Side-chain edits in a minibinder against a DUF3820 family protein

The binder covered a largely nonpolar surface, edged with polar and charged side chains, on a DUF3820 family protein from Gammaproteobacteria. Helices formed most of this surface, and the target's N-terminal loop supplied the rest.

The target sequence was: MAAPADPQLLLTLARPMLYGKYRGRRIIDLPEPYLVWLARSGFAAGALGQTLALAYEIKLNGLTPMVIPIINRMSE

The starting design, a helical minibinder of 88 residues, was: SVSPRLAILFFLAQSLYPLGVKTRGKMKEKNEALEKAIAELGELIKAIKADPEKVNEELEENGEMDALQARVKSMADVVQAAMEEADQ

Folding the sequences together gives this model.
Amino acid sequence: MAAPADPQLLLTLARPMLYGKYRGRRIIDLPEPYLVWLARSGFAAGALGQTLALAYEIKLNGLTPMVIPIINRMSE
Amino acid sequence: SVSPRLAILFFLAQSLYPLGVKTRGKMKEKNEALEKAIAELGELIKAIKADPEKVNEELEENGEMDALQARVKSMADVVQAAMEEADQ
Repeated sequence: MAAPADPQLLLTLARPMLYGKYRGRRIIDLPEPYLVWLARSGFAAGALGQTLALAYEIKLNGLTPMVIPIINRMSE
Repeated sequence: SVSPRLAILFFLAQSLYPLGVKTRGKMKEKNEALEKAIAELGELIKAIKADPEKVNEELEENGEMDALQARVKSMADVVQAAMEEADQ
């Protein structure tokens, strides 16, 4: 089973955006409309693009409030 | 295939379970709600791991994905409250 085996993947959401209007902001803190725009444009290849796609799905499903405290705690 | 929603709920359960276990070890007194949350998280993880596509199909057919999300949120709230208590 490929996709959801590693819970450490959630920690990547705390990483800073590497380019664009919100460079430096945590990926989970990107505004939902910006993530929607990126999704329509196509997410970047590689690990950054995978993390952006995860953040997009989290926000689309209203799961951000549940995720934020977990990644904050895991980052300590 | 497995919906992104179920995949994310599975990720959250897999993150919450070890946090709950660690928090249980820090507490001086037994927290019944935390014990129940740890047990439910364990069973949920086990069920999804056994056949994630079947679980996804059943949840979507029965319209139970919202209920699962509410269950995971309830367990997350219990674990987080216990972590705050243990940090005092």

All structures and binding effects here were computed rather than measured, and may be mistaken.

The binder met the target with two helices. Helix 1 lay against target residues including Leu10, Ile58, Leu63, Val67 and Ile70, while helix 4 ran past target Leu63, Pro69 and Arg73. Every edit was made on the binder, and each round was compared with the baseline, the best design up to that point.

Round 1 made S15A in helix 1, where the serine had grazed target Pro7, Leu10 and Ile70. Predicted affinity rose, and the edit entered the baseline. Alanine kept those light contacts and also brushed target Met74. It probably suited these nonpolar neighbors better than a hydroxyl group did, and it also favors a helix.

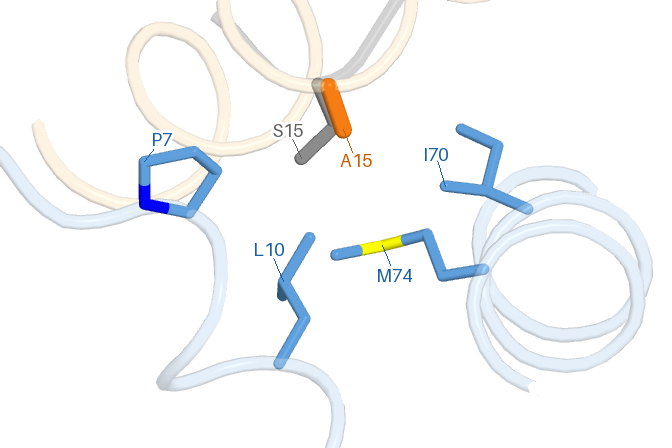
S15A is shown near target Pro7, Leu10, Ile70 and Met74, with the old side chain gray, the new one orange and target residues blue. Only one of the repeated predictions is pictured each time, with dashes for its possible hydrogen bonds; the discussion ignores those that don't recur across predictions.

Round 2 combined Q69W/K73Y/E84H in helix 4. Gln69 had rested on target Leu63 and hydrogen-bonded to the backbone of target Asn61, Lys73 had lain against target Met66, and Glu84 had skimmed target Arg73. Predicted binding was greatly reduced. No reliable bound arrangement emerged, so crowding by the new rings was only a possible cause.

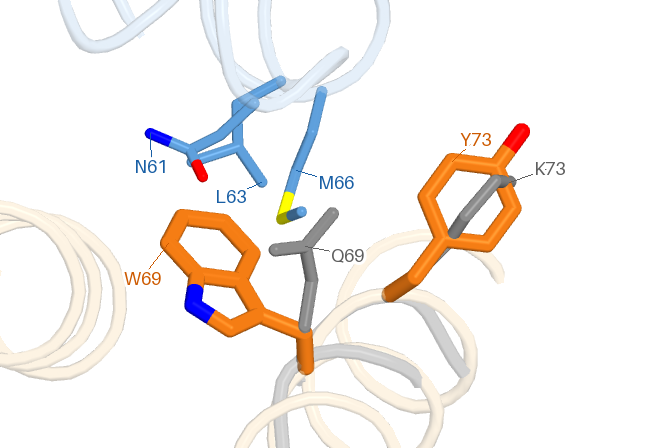
Q69W/K73Y is overlaid on the earlier design's pose, beside target Asn61, Leu63 and Met66.

In round 3, F10H/L16A/E84P replaced Phe10, lightly touching target Pro4; Leu16, resting on target Ile70; and Glu84, near target Arg73. Predicted affinity was lower. His10 and Ala16 held no steady contact, although binder Leu12 reached Ile70. The Pro84 backbone hydrogen-bonded to Arg73, but binder Asp87 lost its salt bridge to that residue. Lost nonpolar contact or a proline distorting helix 4 could each have contributed.

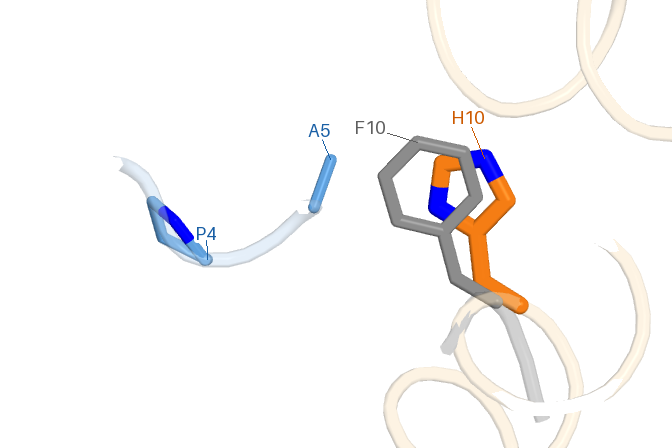
F10H is shown with target Pro4 and Ala5.

Round 4 tried I8F/L16M/D87W. Ile8 had nestled among target Leu54, Glu57, Ile58 and Leu63, Leu16 had touched target Ile70, and Asp87 had paired with target Arg73. Predicted affinity fell sharply, and the binder could not be placed with any certainty. A ring may have been too bulky at position 8, and tryptophan cannot form a salt bridge, but the effects were not separated.

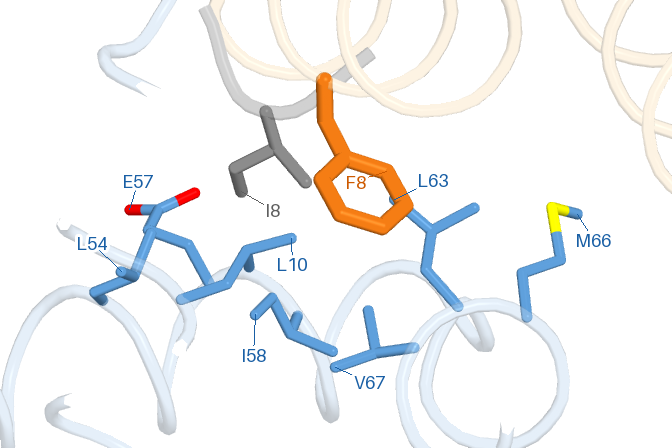
I8F is shown among target residues including Leu54, Glu57, Ile58 and Leu63.

Round 5 introduced L9V/K73I/D87E, at positions that had contacted target Leu63, Met66 and Arg73, respectively. The set was expected to hurt binding badly. It gave no dependable complex from which to read a cause, even though two of the edits were chemically conservative.

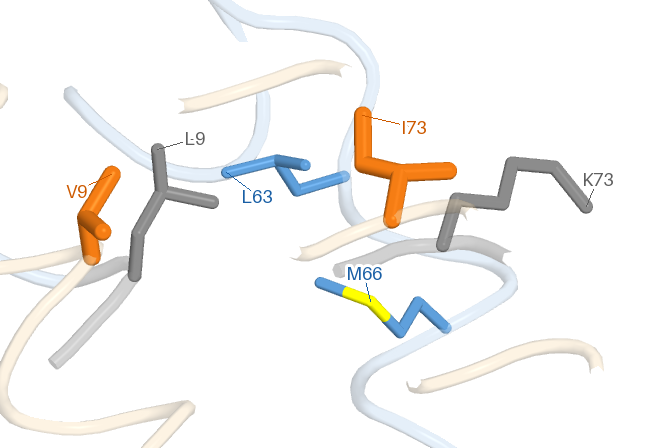
L9V/K73I is shown with target Leu63 and Met66.

Round 6 made L9I alone, changing the helix 1 leucine that leaned on target Leu63. Predicted binding was reduced. Isoleucine made no lasting contact with the target. The two side chains are the same size, but isoleucine branches closer to the backbone, so shape probably mattered here.

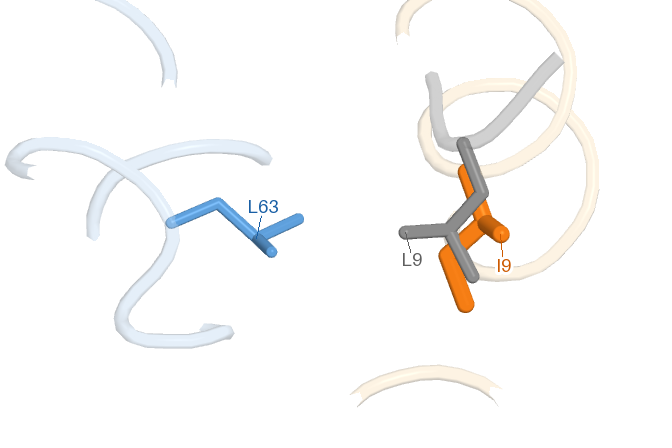
L9I is shown beside target Leu63.

In round 7, E84Q removed the charge from a helix 4 glutamate at the fringe of target Arg73. Predicted binding was essentially unchanged, and the baseline stayed. Gln84 had no stable partner, while binder Leu12 gained contact with target Ile70. The charge at position 84 apparently contributed little.

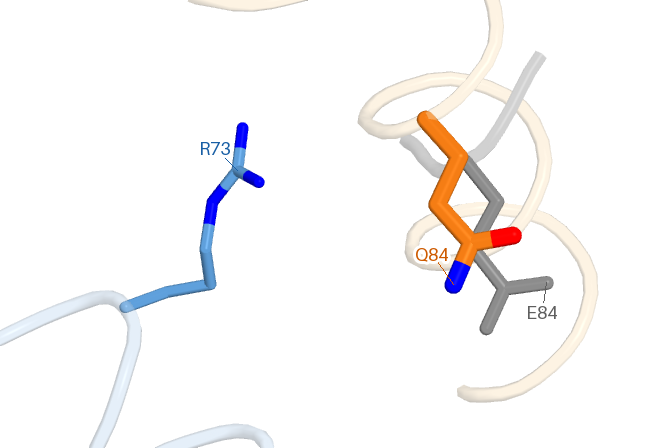
E84Q is shown beside target Arg73.

Round 8 made F11L in helix 1, where the baseline's phenylalanine lay against target Ala5, Leu9 and Leu10. Predicted affinity was much higher, and the edit was carried forward. Leu11 contacted target Pro4, Leu9 and Leu10. Binder Ser1, Val2 and Ala7 also settled against target Met1, Ala3 and Pro4, respectively, although binder Gln14 lost its hydrogen bond to the backbone of target Ala5. The smaller side chain may have let the target's N-terminal loop draw closer to the binder while still covering the two leucines.

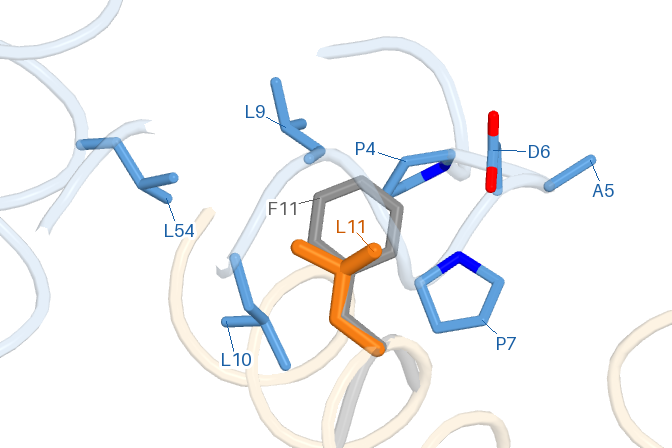
F11L is shown with target residues including Pro4, Ala5, Leu9 and Leu10.

Round 9 tested Q80M in helix 4, where glutamine had rested on target Pro69. Predicted affinity stayed about level, so the baseline was retained. Methionine reached both Pro69 and Ile70 of the target, but binder Ser1, Ala7 and Phe10 lost contacts with the N-terminal loop. The gain and losses may have offset one another.

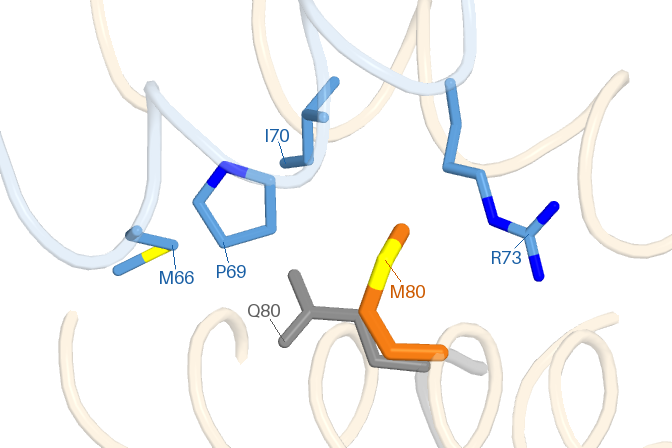
Q80M is shown with target Met66, Pro69, Ile70 and Arg73.

Round 10 combined I8Q/E84W/D87L. Ile8 had touched target Glu57, Ile58 and Leu63, while Glu84 had grazed target Arg73 and Asp87 had formed the salt bridge with it. Predicted affinity fell steeply. Gln8 kept the same neighbors and added a hydrogen bond to target Asn61, Trp84 found no steady partner, and Leu87 only brushed Arg73. Contacts with the target's loop were also lost. Burying a polar group or losing the salt bridge may have cost more than the new hydrogen bond returned.

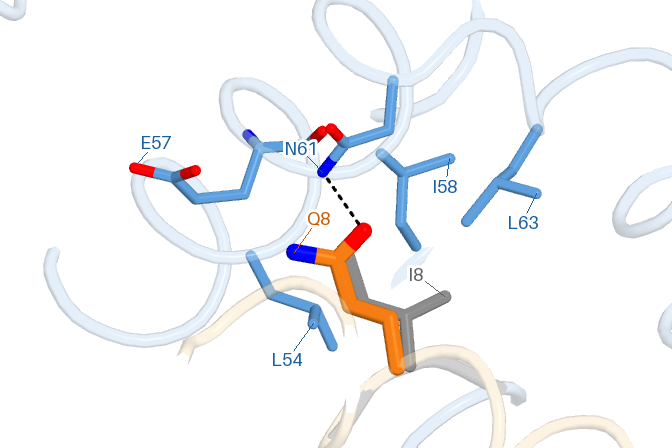
I8Q is shown with target Leu54, Glu57, Ile58, Asn61 and Leu63.

Round 11 made E57R at the binder's own Glu57, a helix 3 residue with no regular target contact. Predicted binding was about the same, and the edit was not kept. Arginine also stayed clear of the target, which probably explained why reversing the charge mattered so little.

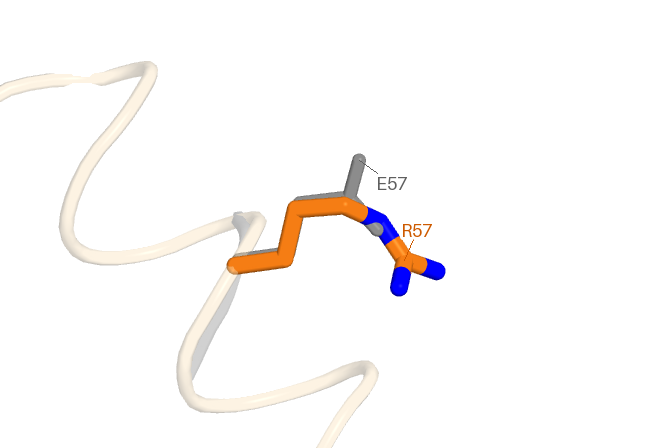
E57R is shown on the binder, with no target residue close enough to draw.

In round 12, L11V shortened the side chain that touched target Pro4, Leu9 and Leu10. Predicted affinity fell. Valine contacted target Ala5 and Leu10, binder Ser1 and Val2 let go of the loop, and the hydrogen bond from binder Gln14 shifted from the target backbone at Pro4 to Ala5. Together with round 8, this suggested a preference for leucine's intermediate size, with phenylalanine too bulky and valine too short.

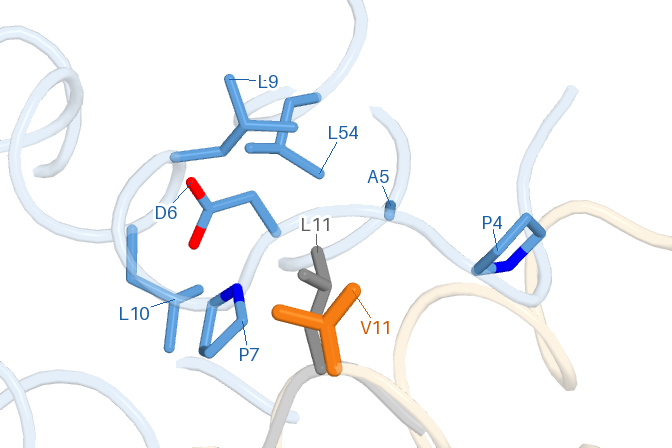
L11V is shown with target residues including Pro4, Ala5, Leu9 and Leu10.

Round 13 tried L12F in helix 1, where leucine sat against target Leu10, Met66 and Val67. The edit was expected to hurt binding. The ring kept Met66 and Val67 but traded Leu10 for target Ile70, and binder Ser1, Val2 and Ala7 lost their loop contacts. The extra bulk may have shifted how helix 1 was seated.

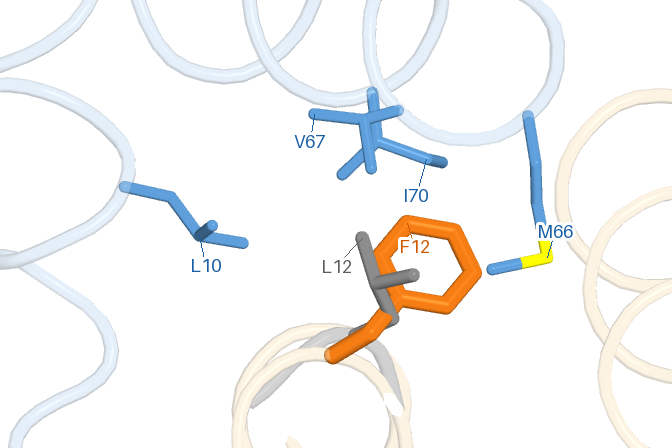
L12F is shown with target Leu10, Met66, Val67 and Ile70.

Round 14 made L9W, again replacing the binder leucine next to target Leu63. Predicted affinity was far lower. Tryptophan touched target Leu63 and Met66, and binder Leu11 and Gln14 gained contacts, but binder Arg5 left target Asn61 and binder Ser1 and Ala7 left the loop. The ring probably fitted only by disturbing the wider interface. As in round 6, leucine's shape seemed the better match.

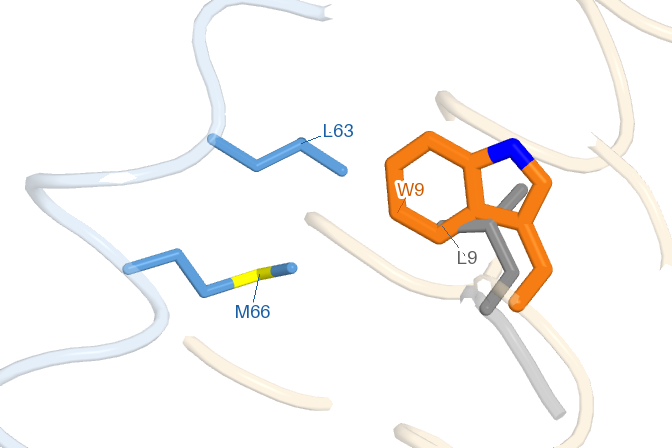
L9W is shown with target Leu63 and Met66.

Round 15 combined R5K/M83I/D87E. Arg5 in helix 1 had lain against target Asn61, while Met83 and Asp87 in helix 4 had engaged target Arg73. Predicted binding hardly changed, and the baseline stood. Each replacement kept its partner, salt bridge included, though Glu87 came near the like charge of target Glu76 and binder Ala76 lost touch with target Met66. These positions appeared to tolerate similar chemistry, making D87E alone an unlikely explanation for round 5.

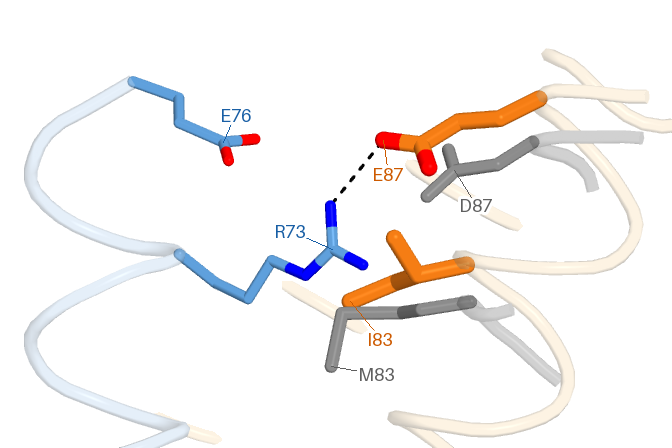
M83I/D87E is shown with target Arg73 and Glu76.

Round 16 introduced K49R/A76Q/Q80M. Lys49 in helix 2 had no persistent target contact, while Ala76 and Gln80 in helix 4 had touched target Met66 and Pro69, respectively. Predicted binding was improved, and all three edits joined the baseline. Gln76 hydrogen-bonded to the backbone of target Met66 and lay against both that residue and target Ile70. Met80 spread across target Pro69, Ile70 and Arg73, and Arg49 remained off the interface. Binder Leu11 also reached target Leu54, and binder Val72 reached Met66. Since Q80M alone had been neutral, Gln76 or its pairing with Met80 was a plausible source of the gain, but no variant isolated it.

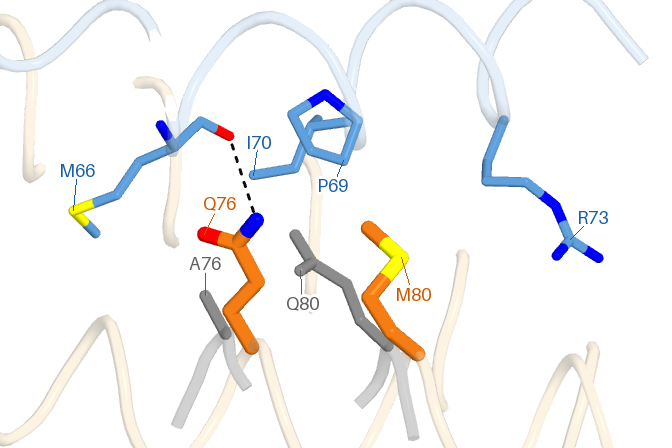
A76Q/Q80M is shown with target Met66, Pro69, Ile70 and Arg73.

In round 17, K73A trimmed the helix 4 lysine lying against target Met66. Predicted affinity was about the same, and lysine was retained. Alanine still touched Met66, suggesting that the long chain and its charge added little.

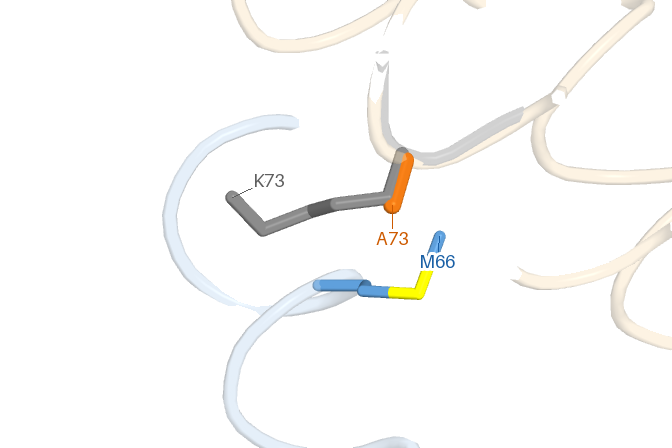
K73A is shown beside target Met66.

Round 18 made L12K, at a leucine by then surrounded by target Leu10, Met66, Val67 and Ile70. Predicted binding was severely reduced, and no trustworthy placement of the binder remained. The likely cause was the cost of taking a charged group out of water and into a nonpolar patch.

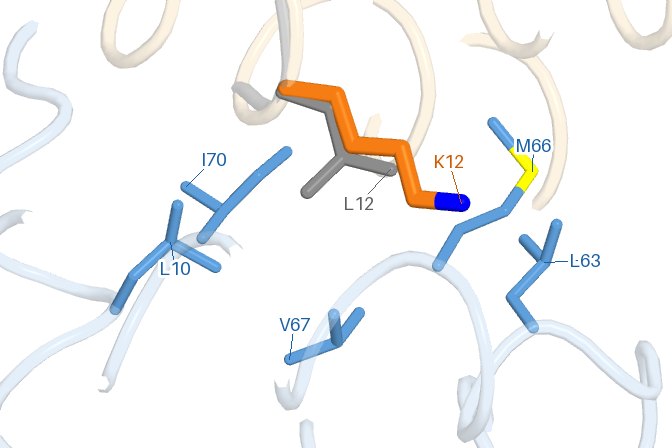
L12K is overlaid on the earlier design's pose, among target Leu10, Leu63, Met66, Val67 and Ile70.

Round 19 tried I8R/A15S/Q69G. Ile8 had contacted target Glu57, Ile58 and Leu63, Ala15 had met target Met74, and Gln69 had rested on target Leu63. Predicted affinity fell a long way, leaving the bound structure uncertain. A partly buried charge, the return of serine and a helix-loosening glycine could all have played a part.

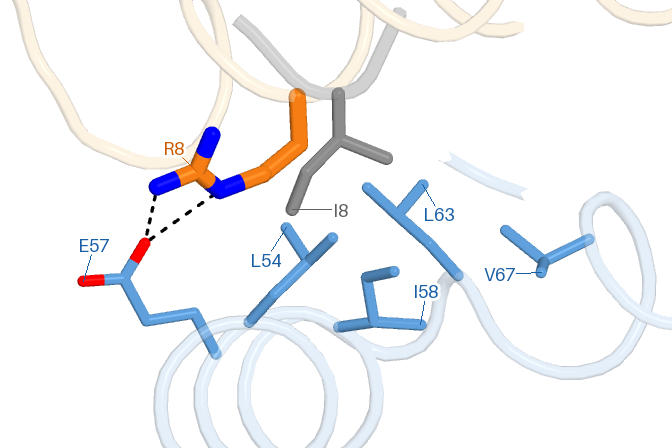
I8R is shown with target Leu54, Glu57, Ile58, Leu63 and Val67.

The best design overall was the round 16 baseline, carrying F11L/S15A/K49R/A76Q/Q80M, with predicted affinity far higher than that of the start. Its sequence was: SVSPRLAILFLLAQALYPLGVKTRGKMKEKNEALEKAIAELGELIKAIRADPEKVNEELEENGEMDALQARVKSMQDVVMAAMEEADQ

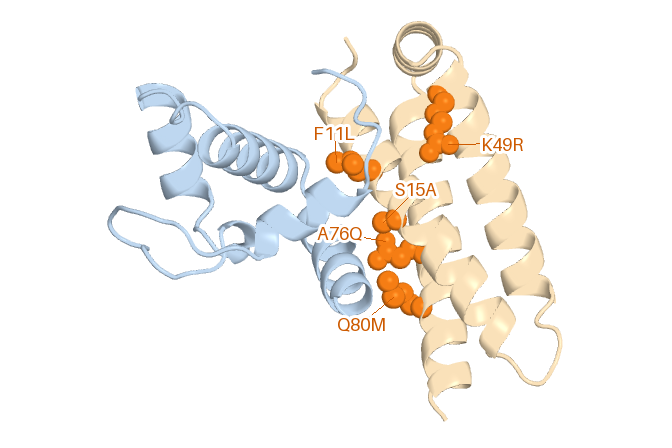
The whole final complex is shown with the target pale blue, the binder pale orange and the side chains that differ from the start as orange spheres.

Against this target, the predictions favored closely fitted aliphatic side chains along binder helix 1. The clearest preferences were leucine at position 11, against target Pro4, Leu9, Leu10 and Leu54; leucine at 12, against target Leu10, Met66, Val67 and Ile70; leucine at 9, near target Leu63; and alanine over serine at 15, beside target Met74. Binder Ile8 and Leu16 also seemed worth keeping, although they were changed only alongside other edits.

On helix 4, the predictions favored glutamine at 76 together with methionine at 80, covering target Met66, Pro69 and Ile70, and were consistent with keeping an acidic residue at 87 for target Arg73. Binder positions 57, 73 and 84 each tolerated a change in charge. The things to avoid were aromatic rings at 9, 11 and 12, branching next to the backbone at 9 and 11, a charge at 12, and probably any added contact that came at the expense of the target's N-terminal loop.